Redesigning a minibinder against cell division protein FtsK/SpoIIIE

The target is cell division protein FtsK/SpoIIIE from Actinomycetota, possibly a single domain of it.

Target sequence: MSLLEFWPDYGPGPLLTEDGKPADLQSLGLSGELVEELECWNGQYAEEKIPVDGNGDSAWLGEGRSLLLRTRDALACDVEVVVTEPWWGEDPT

Starting minibinder: SEFNFEFLFDEDFDEDFDRFIDRVFDEIEAEEGEEEEGPPGSPAARRRRWRRERIKRRLKRIIRLLRGRKSPEEIREVIIRLLRRFL

The predicted pose of the binder on its target:
């Protein structure tokens, strides 16, 4: 059983291994298109994007939620993706 | 103290903040009782430690974002609210 975390941040991402290091997205069996979308989306991360002082960037957040679901769909069944931040898997209100 | 505002102006901010957050995590884990987790150094223990470190790092950046925009008291309220959402 492999475990990854969805955690956008500066630098490579948004998937981390259980040691907190960026996962090698190419080695996960994801399509080149999905890898490129994940990398491009992650590259837009900044603290202003998350809802810490208001609503954050709702479009970026919505895209992230969609990417999370698409990534789970594309990964092998023995790979689990977890989240810590509430805005990825909580009620959208 | 859990809510010492001096960490926002202290040259030792990172160290003071780390101790504060570690205390909050320890209190929450003690209050909930420890779930069955592996021994120290196990995969579960390592994941918990890395998760705590990631949360600390992100909160430090959020504090830096807010320092020019909010008072220390307002920042304290934001951090407490975020910790409740993470935990």
């Amino acid at each position: 059983m492999s475990l990854l975390e969805f955690w956008p941040d500066y630098g490579p991402g948004p998937l981390l291994t259980e040691d907190g290091k960026p996962a090698d997205l190419q080695s996960l069996g994801l399509s080149g298109e999905l890898v490129e979308e994940l990398e491009c989306w992650n590259g837009q991360y900044a603290e202003e994007k998350i809802p810490v002082d208001g609503n954050g960037d709702s479009a970026w957040l919505g895209e992230g939620r969609s990417l999370l679901l698409r990534t789970r769909d594309a990964l092998a069944c023995d790979v689990e993706v977890v989240v810590t931040e509430p805005w990825w898997g909580e009620d959208p209100t | 103290s859990e809510f010492n505002f001096e960490f926002l102006f202290d040259e030792d901010f990172d160290e003071d903040f780390d101790r504060f957050i570690d205390r909050v995590f320890d209190e929450i884990e003690a209050e909930e009782g420890e779930e069955e987790e592996g021994p120290p150094g196990s995969p579960a223990a390592r994941r918990r430690r890395w998760r705590r470190e990631r949360i600390k790092r992100r909160l430090k950046r959020i504090i830096r974002l807010l320092r020019g925009r909010k008072s220390p008291e307002e920042i304290r309220e934001v951090i407490i609210r975020l910790l409740r959402r993470f935990l």

All structures and binding outcomes here come from computational prediction, and none has been measured in the lab.

The first step is R51Q/R54I, and predicted affinity is severely compromised. In the starting design, our baseline, both arginines sit on the binder's second helix. R51 hydrogen-bonds to the target's T84, while R54 forms a salt bridge with its E5 and lies against W7 and L16. The variant has no reliable placement, perhaps because neither replacement offers arginine's reach or charge.

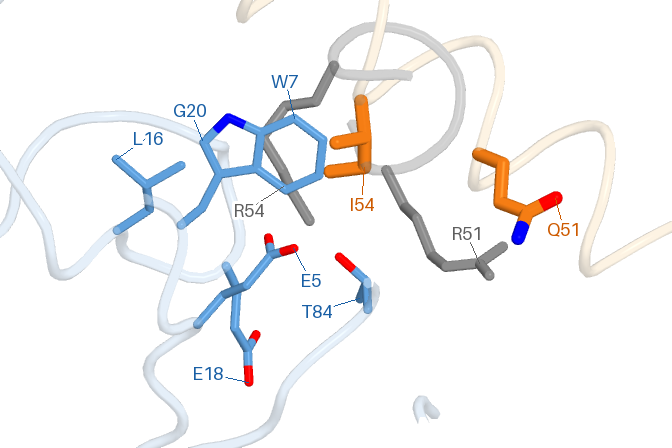
R51Q/R54I near target E5, W7, L16 and T84, with old side chains in gray, new ones in orange and target residues in blue. The close-ups each come from a single predicted structure, whose polar contacts are dashed; the text goes by what most predictions agree on, which may be fewer bonds.

The R47W/R57Y pair, on the same helix, lowers predicted affinity. Tryptophan keeps R47's contact with target L3 and adds E5, V82 and T93, but gives up a salt bridge to E18. Y57 only grazes the target's W7 and D9. Among other shifts, binder R51 loses its hydrogen bond to T84. The added bulk apparently fails to pay for the disruption, so the baseline stays.

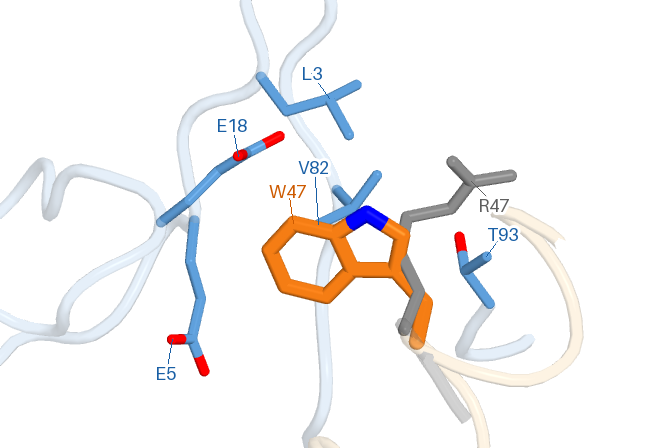
R47W among target L3, E5, E18, V82 and T93, with the old binder laid onto the new pose.

If I62R/F86L is introduced, binding is expected to suffer badly. In the baseline, I62 rests against target V52, and F86, on the third helix, covers target E85, P86 and W87. The variant cannot be placed with confidence. Pushing a charge against a greasy valine is a plausible cause, though this step cannot separate the replacements.

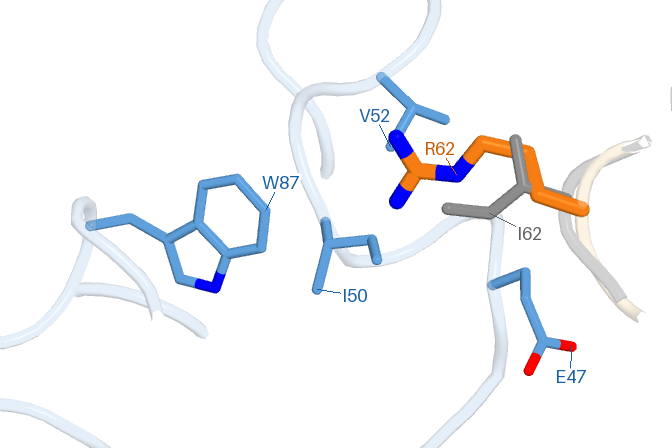
I62R overlaid on the earlier pose, near target E47, I50, V52 and W87.

Next comes R51L/R85M, whose modelled binding is far weaker than the baseline's. Leucine cannot make R51's hydrogen bond to target T84, and methionine replaces an arginine that lay along target P86 and W87. With no dependable complex to inspect, either could be responsible.

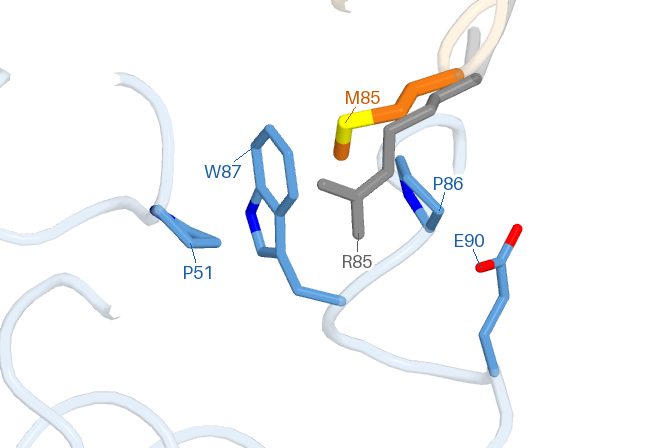
R85M overlaid on the earlier pose, near target P51, P86, W87 and E90.

For R58T/R61M, predicted affinity is heavily compromised. Binder R58 is richly connected: it forms salt bridges with target D9 and E85, hydrogen-bonds to Y45 and the backbone of P8, and leans on W7. R61 also pairs with D9 and touches Y10 and E47. Removing both charges from this acidic patch probably explains why no convincing pose emerges.

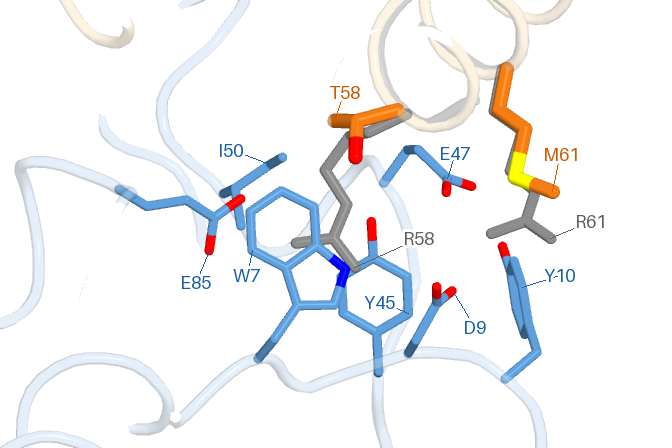
R58T/R61M overlaid on the earlier pose, near target W7, D9, Y10, Y45, E47 and E85.

The P43R/W50A/L65M combination boosts predicted affinity. Where proline made no lasting contact, R43 forms a salt bridge with target E18 and hydrogen-bonds to the backbone of M1. A50 still touches target D19, and M65 keeps leucine's contacts with E47 and E48. Binder R81 also gains a hydrogen bond to the backbone of target V52. The new charge pair is an appealing explanation, but the replacements share the credit, and all three enter the baseline.

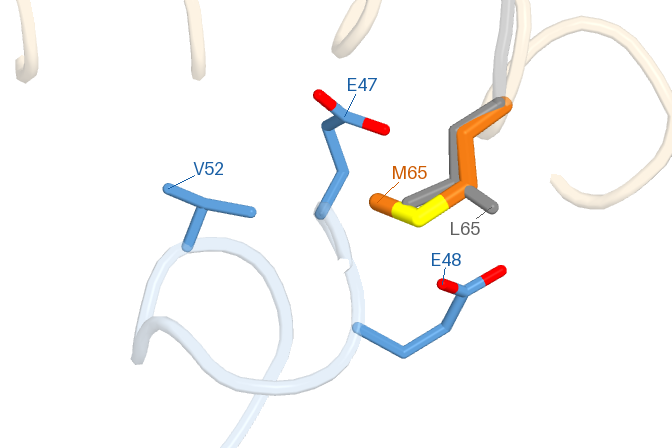
L65M beside target E47, E48 and V52.

With R43F/L66R, the forecast is a large impairment. Phenylalanine loses the hold R43 had on target M1 and E18. Binder position 66 leaves target D53 and, as arginine, engages D9, E47, Y10 and Y45, while binder K70 loses its salt bridge to D53. Such a jump suggests a displaced binder, which new salt bridges do not rescue.

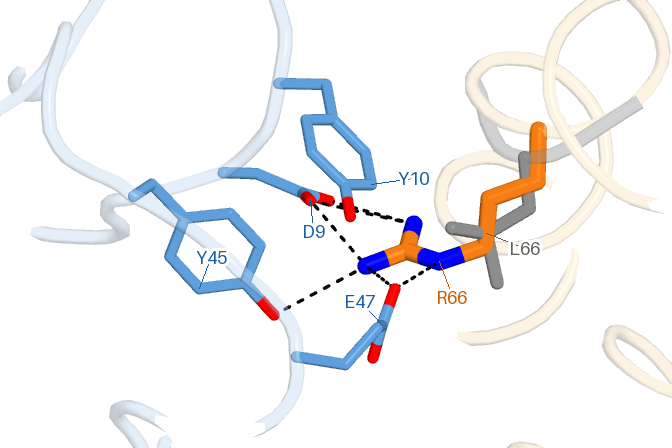
L66R near target D9, Y10, Y45 and E47, with the old binder laid onto the new pose.

The R51M/R54L variant is predicted to bind far more weakly than the baseline, and its position is unresolved. In this baseline R51 only brushes target T84, whereas R54 still pairs with E5 and contacts W7 and L16. Leucine might suit the latter two, but it cannot answer the acid. R54 is the likelier loss, although it is not changed alone.

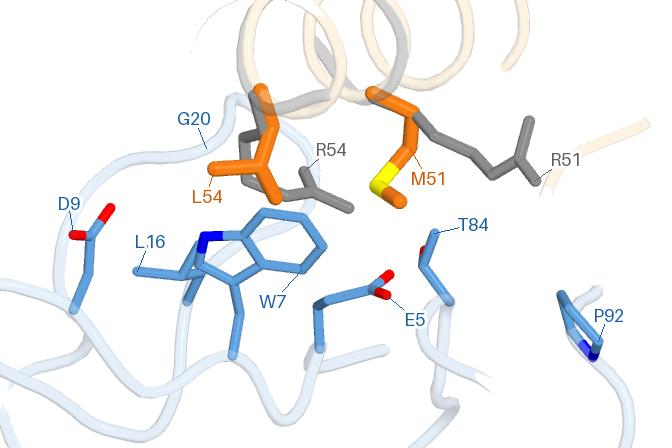
R51M/R54L overlaid on the earlier pose, near target E5, W7, L16 and T84.

Predicted affinity for R47N/R61H/I62V is reduced. N47 touches target E18 instead of L3. H61 trades the salt bridge with target D9 for a hydrogen bond to E47, and V62 keeps V52 while adding E47. Three smaller side chains may fit less snugly, but the contacts single out no culprit.

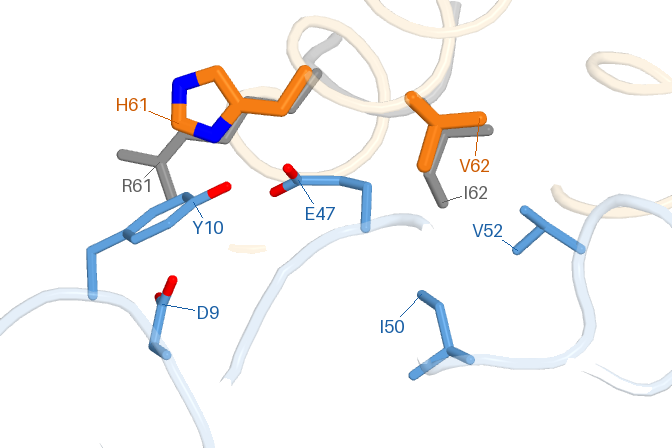
R61H/I62V beside target D9, Y10, E47, I50 and V52.

The R58H/L66R pair sharply cuts predicted affinity and yields no trustworthy pose. Histidine is shorter than arginine and mostly neutral, so it is unlikely to span target D9 and E85. L66R, which removes the leucine next to target D53, has already figured in one large drop and may contribute here too.

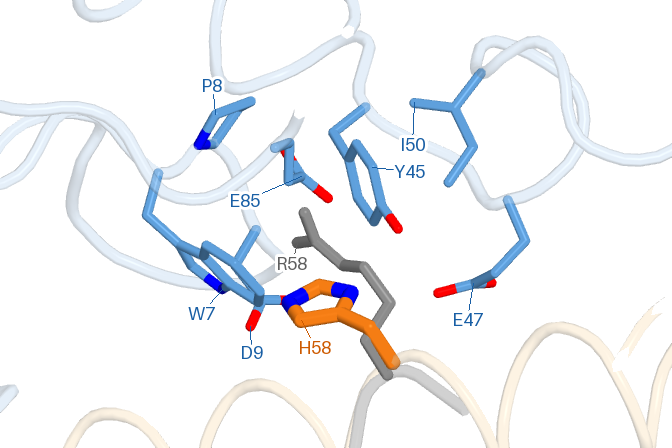
R58H overlaid on the earlier pose, among target W7, P8, D9, Y45 and E85.

Introducing R61L/V78W is expected to impair binding severely. Leucine cannot keep R61's salt bridge with target D9. On the third helix, V78 only skims target V52, and a tryptophan may be too large for that spot. The resulting complex is too uncertain to tell which matters.

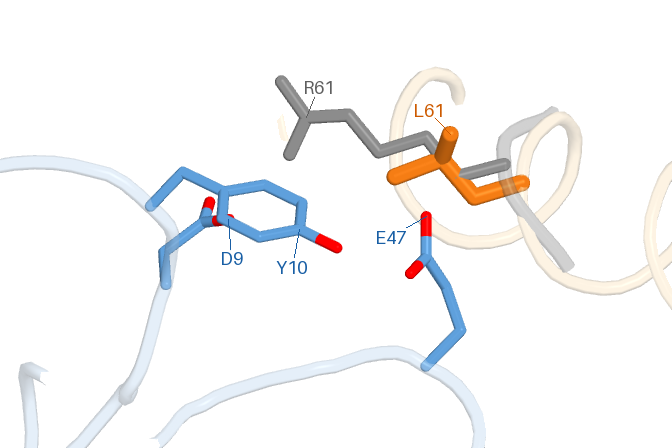
R61L near target D9, Y10 and E47.

For K56R/R85L, modelled binding is stronger than the baseline's. Position 56 makes no persistent target contact with either side chain, and L85 rests on target P86 as the arginine did. Leucine is a natural partner for a proline ring, but the contacts do not explain the gain. Both replacements are carried forward.

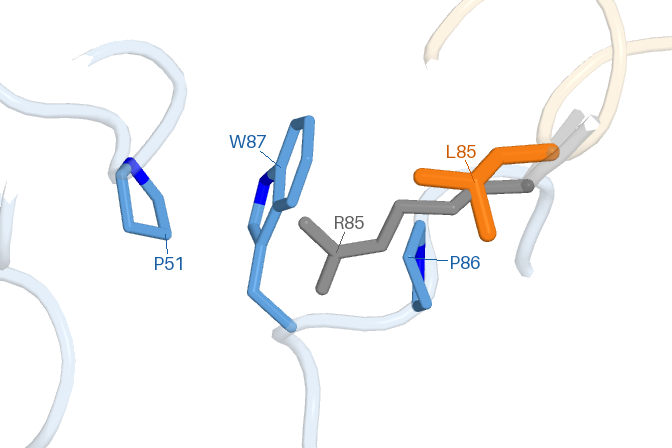
R85L beside target P51, P86 and W87.

Computed affinity for R58L/K70P falls steeply, and the binder finds no clear position. Leucine cannot supply R58's bonds to target P8, D9, Y45 and E85. Proline, in the loop after the second helix, removes K70's salt bridge to target D53 and constrains the backbone. A third replacement of R58 has now accompanied a large loss.

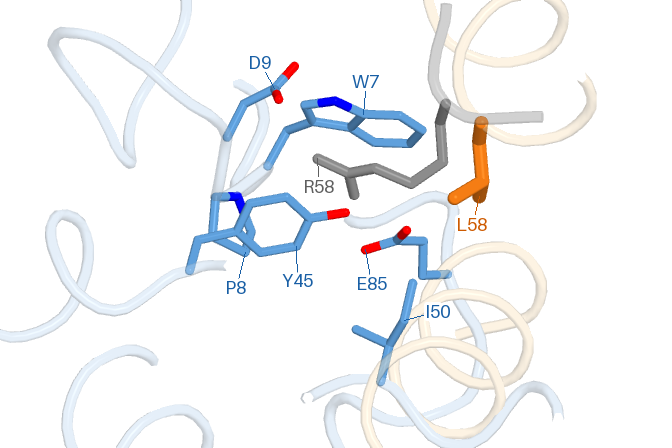
R58L overlaid on the earlier pose, among target W7, P8, D9, Y45 and E85.

The R47F/R61N pair leaves predicted affinity about where it was. F47 keeps contact with target E18 and adds L3, while N61 retains E47 but loses Y10 and the salt bridge to D9. That bridge therefore looks dispensable here, unless the phenylalanine offsets its loss. The baseline is kept.

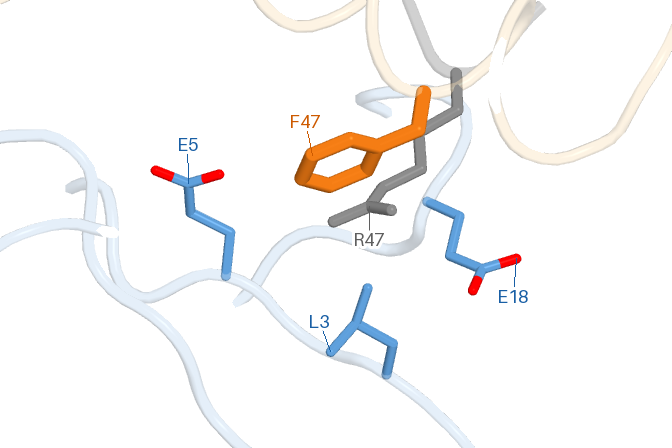
R47F beside target L3, E5 and E18.

If R64L/F86L is introduced, the prediction is an improvement. Position 64, on the second helix, has no stable target contact before or after. L86 keeps target E85 but loses phenylalanine's contacts with T84 and W87, and binder R57 loses a salt bridge to D9. These losses do not account for the gain, yet both replacements join the baseline. Since F86L is tolerated here, I62R becomes the stronger suspect in their earlier pairing.

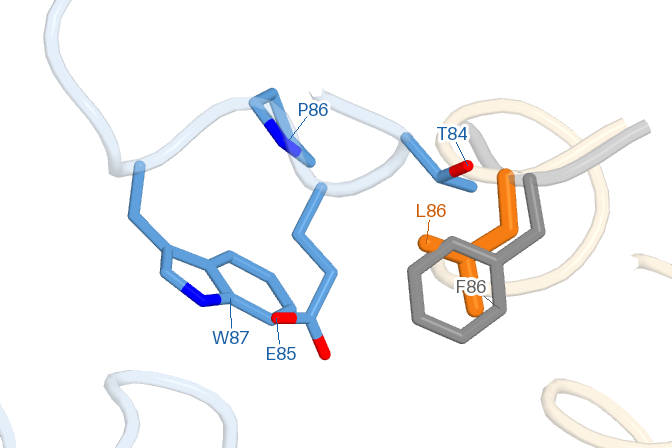
F86L beside target T84, E85, P86 and W87.

The D26R/V78I/I79L variant is predicted to bind on par with the baseline, which stays. Binder positions 26, on the first helix, and 79, on the third, remain clear of the target. I78 meets target D53 where valine grazed V52, and binder R69 picks up target E48, with no evident benefit.

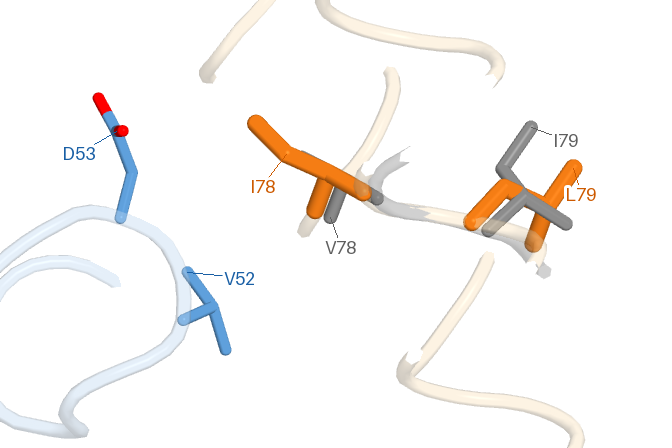
V78I/I79L near target V52 and D53.

Predicted affinity for V78I/I80L is essentially unaltered, and neither replacement is kept. I78 again reaches target D53, and position 80 stays off the interface. A slightly larger branched side chain at 78 seems acceptable without adding much.

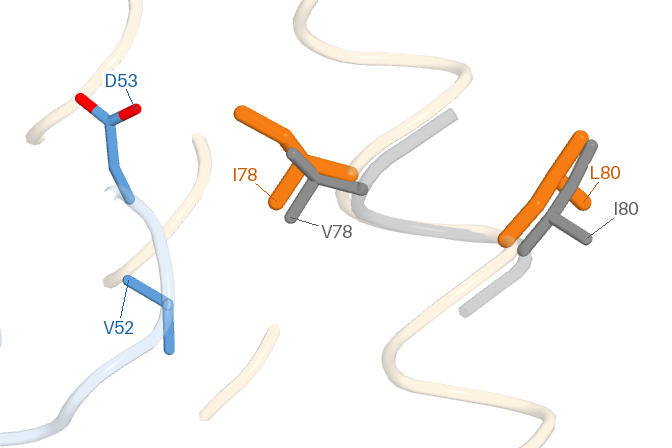
V78I/I80L near target V52 and D53.

The D10S/E27D pair makes no real difference to predicted affinity, so the baseline holds. Binder position 10 lies in a loop and 27 in the first helix, and neither engages the target before or after.

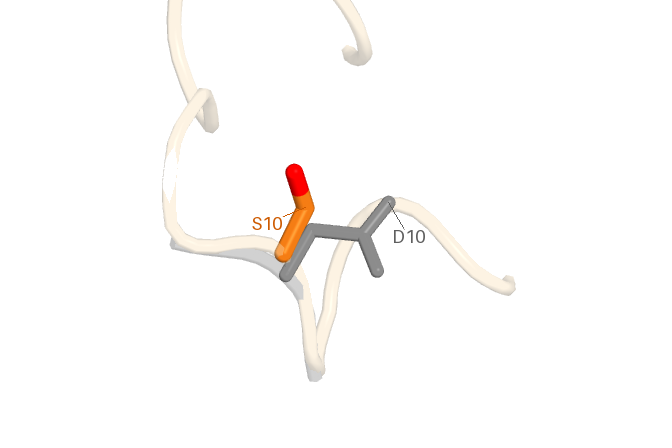
D10S, with no target residue close enough to be drawn.

The best design overall carries P43R/W50A/K56R/R64L/L65M/R85L/F86L. It is predicted to bind far better than the starting design, with a confidently modelled interface.

Final minibinder: SEFNFEFLFDEDFDEDFDRFIDRVFDEIEAEEGEEEEGPPGSRAARRRRARRERIRRRLKRIILMLRGRKSPEEIREVIIRLLRLLL

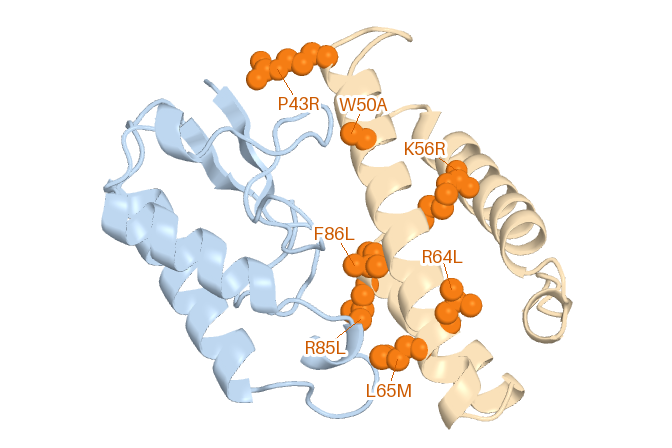
The final complex, with the target in pale blue, the binder in pale orange and side chains that differ from the start as orange spheres.

For this acidic target, the predictions favor a helix lined with arginines, whose long side chains can lie along hydrophobic groups and end at an acid. Binder R58 reaches target D9, E85, Y45 and P8, R54 reaches E5 beside W7 and L16, and R51 bonds to T84. Every variant replacing one of these three fares far worse, though always with a second replacement present. Binder R43 and R46 extend the pattern to target E18 and D19, and R69 and K70 to D53. Binder positions 47 and 61 are more negotiable, accepting phenylalanine and asparagine together, although the other variants there lose ground.

Elsewhere, the predictions favor medium-sized nonpolar side chains: binder I62 and L82 around target V52, M65 against E47 and E48, L66 by D53, and leucines at 85 and 86 against P86 and E85. Alanine is enough at binder position 50. They argue against stripping the central arginines and, more tentatively, against arginine at 62 or 66 and tryptophan at 47 or 78.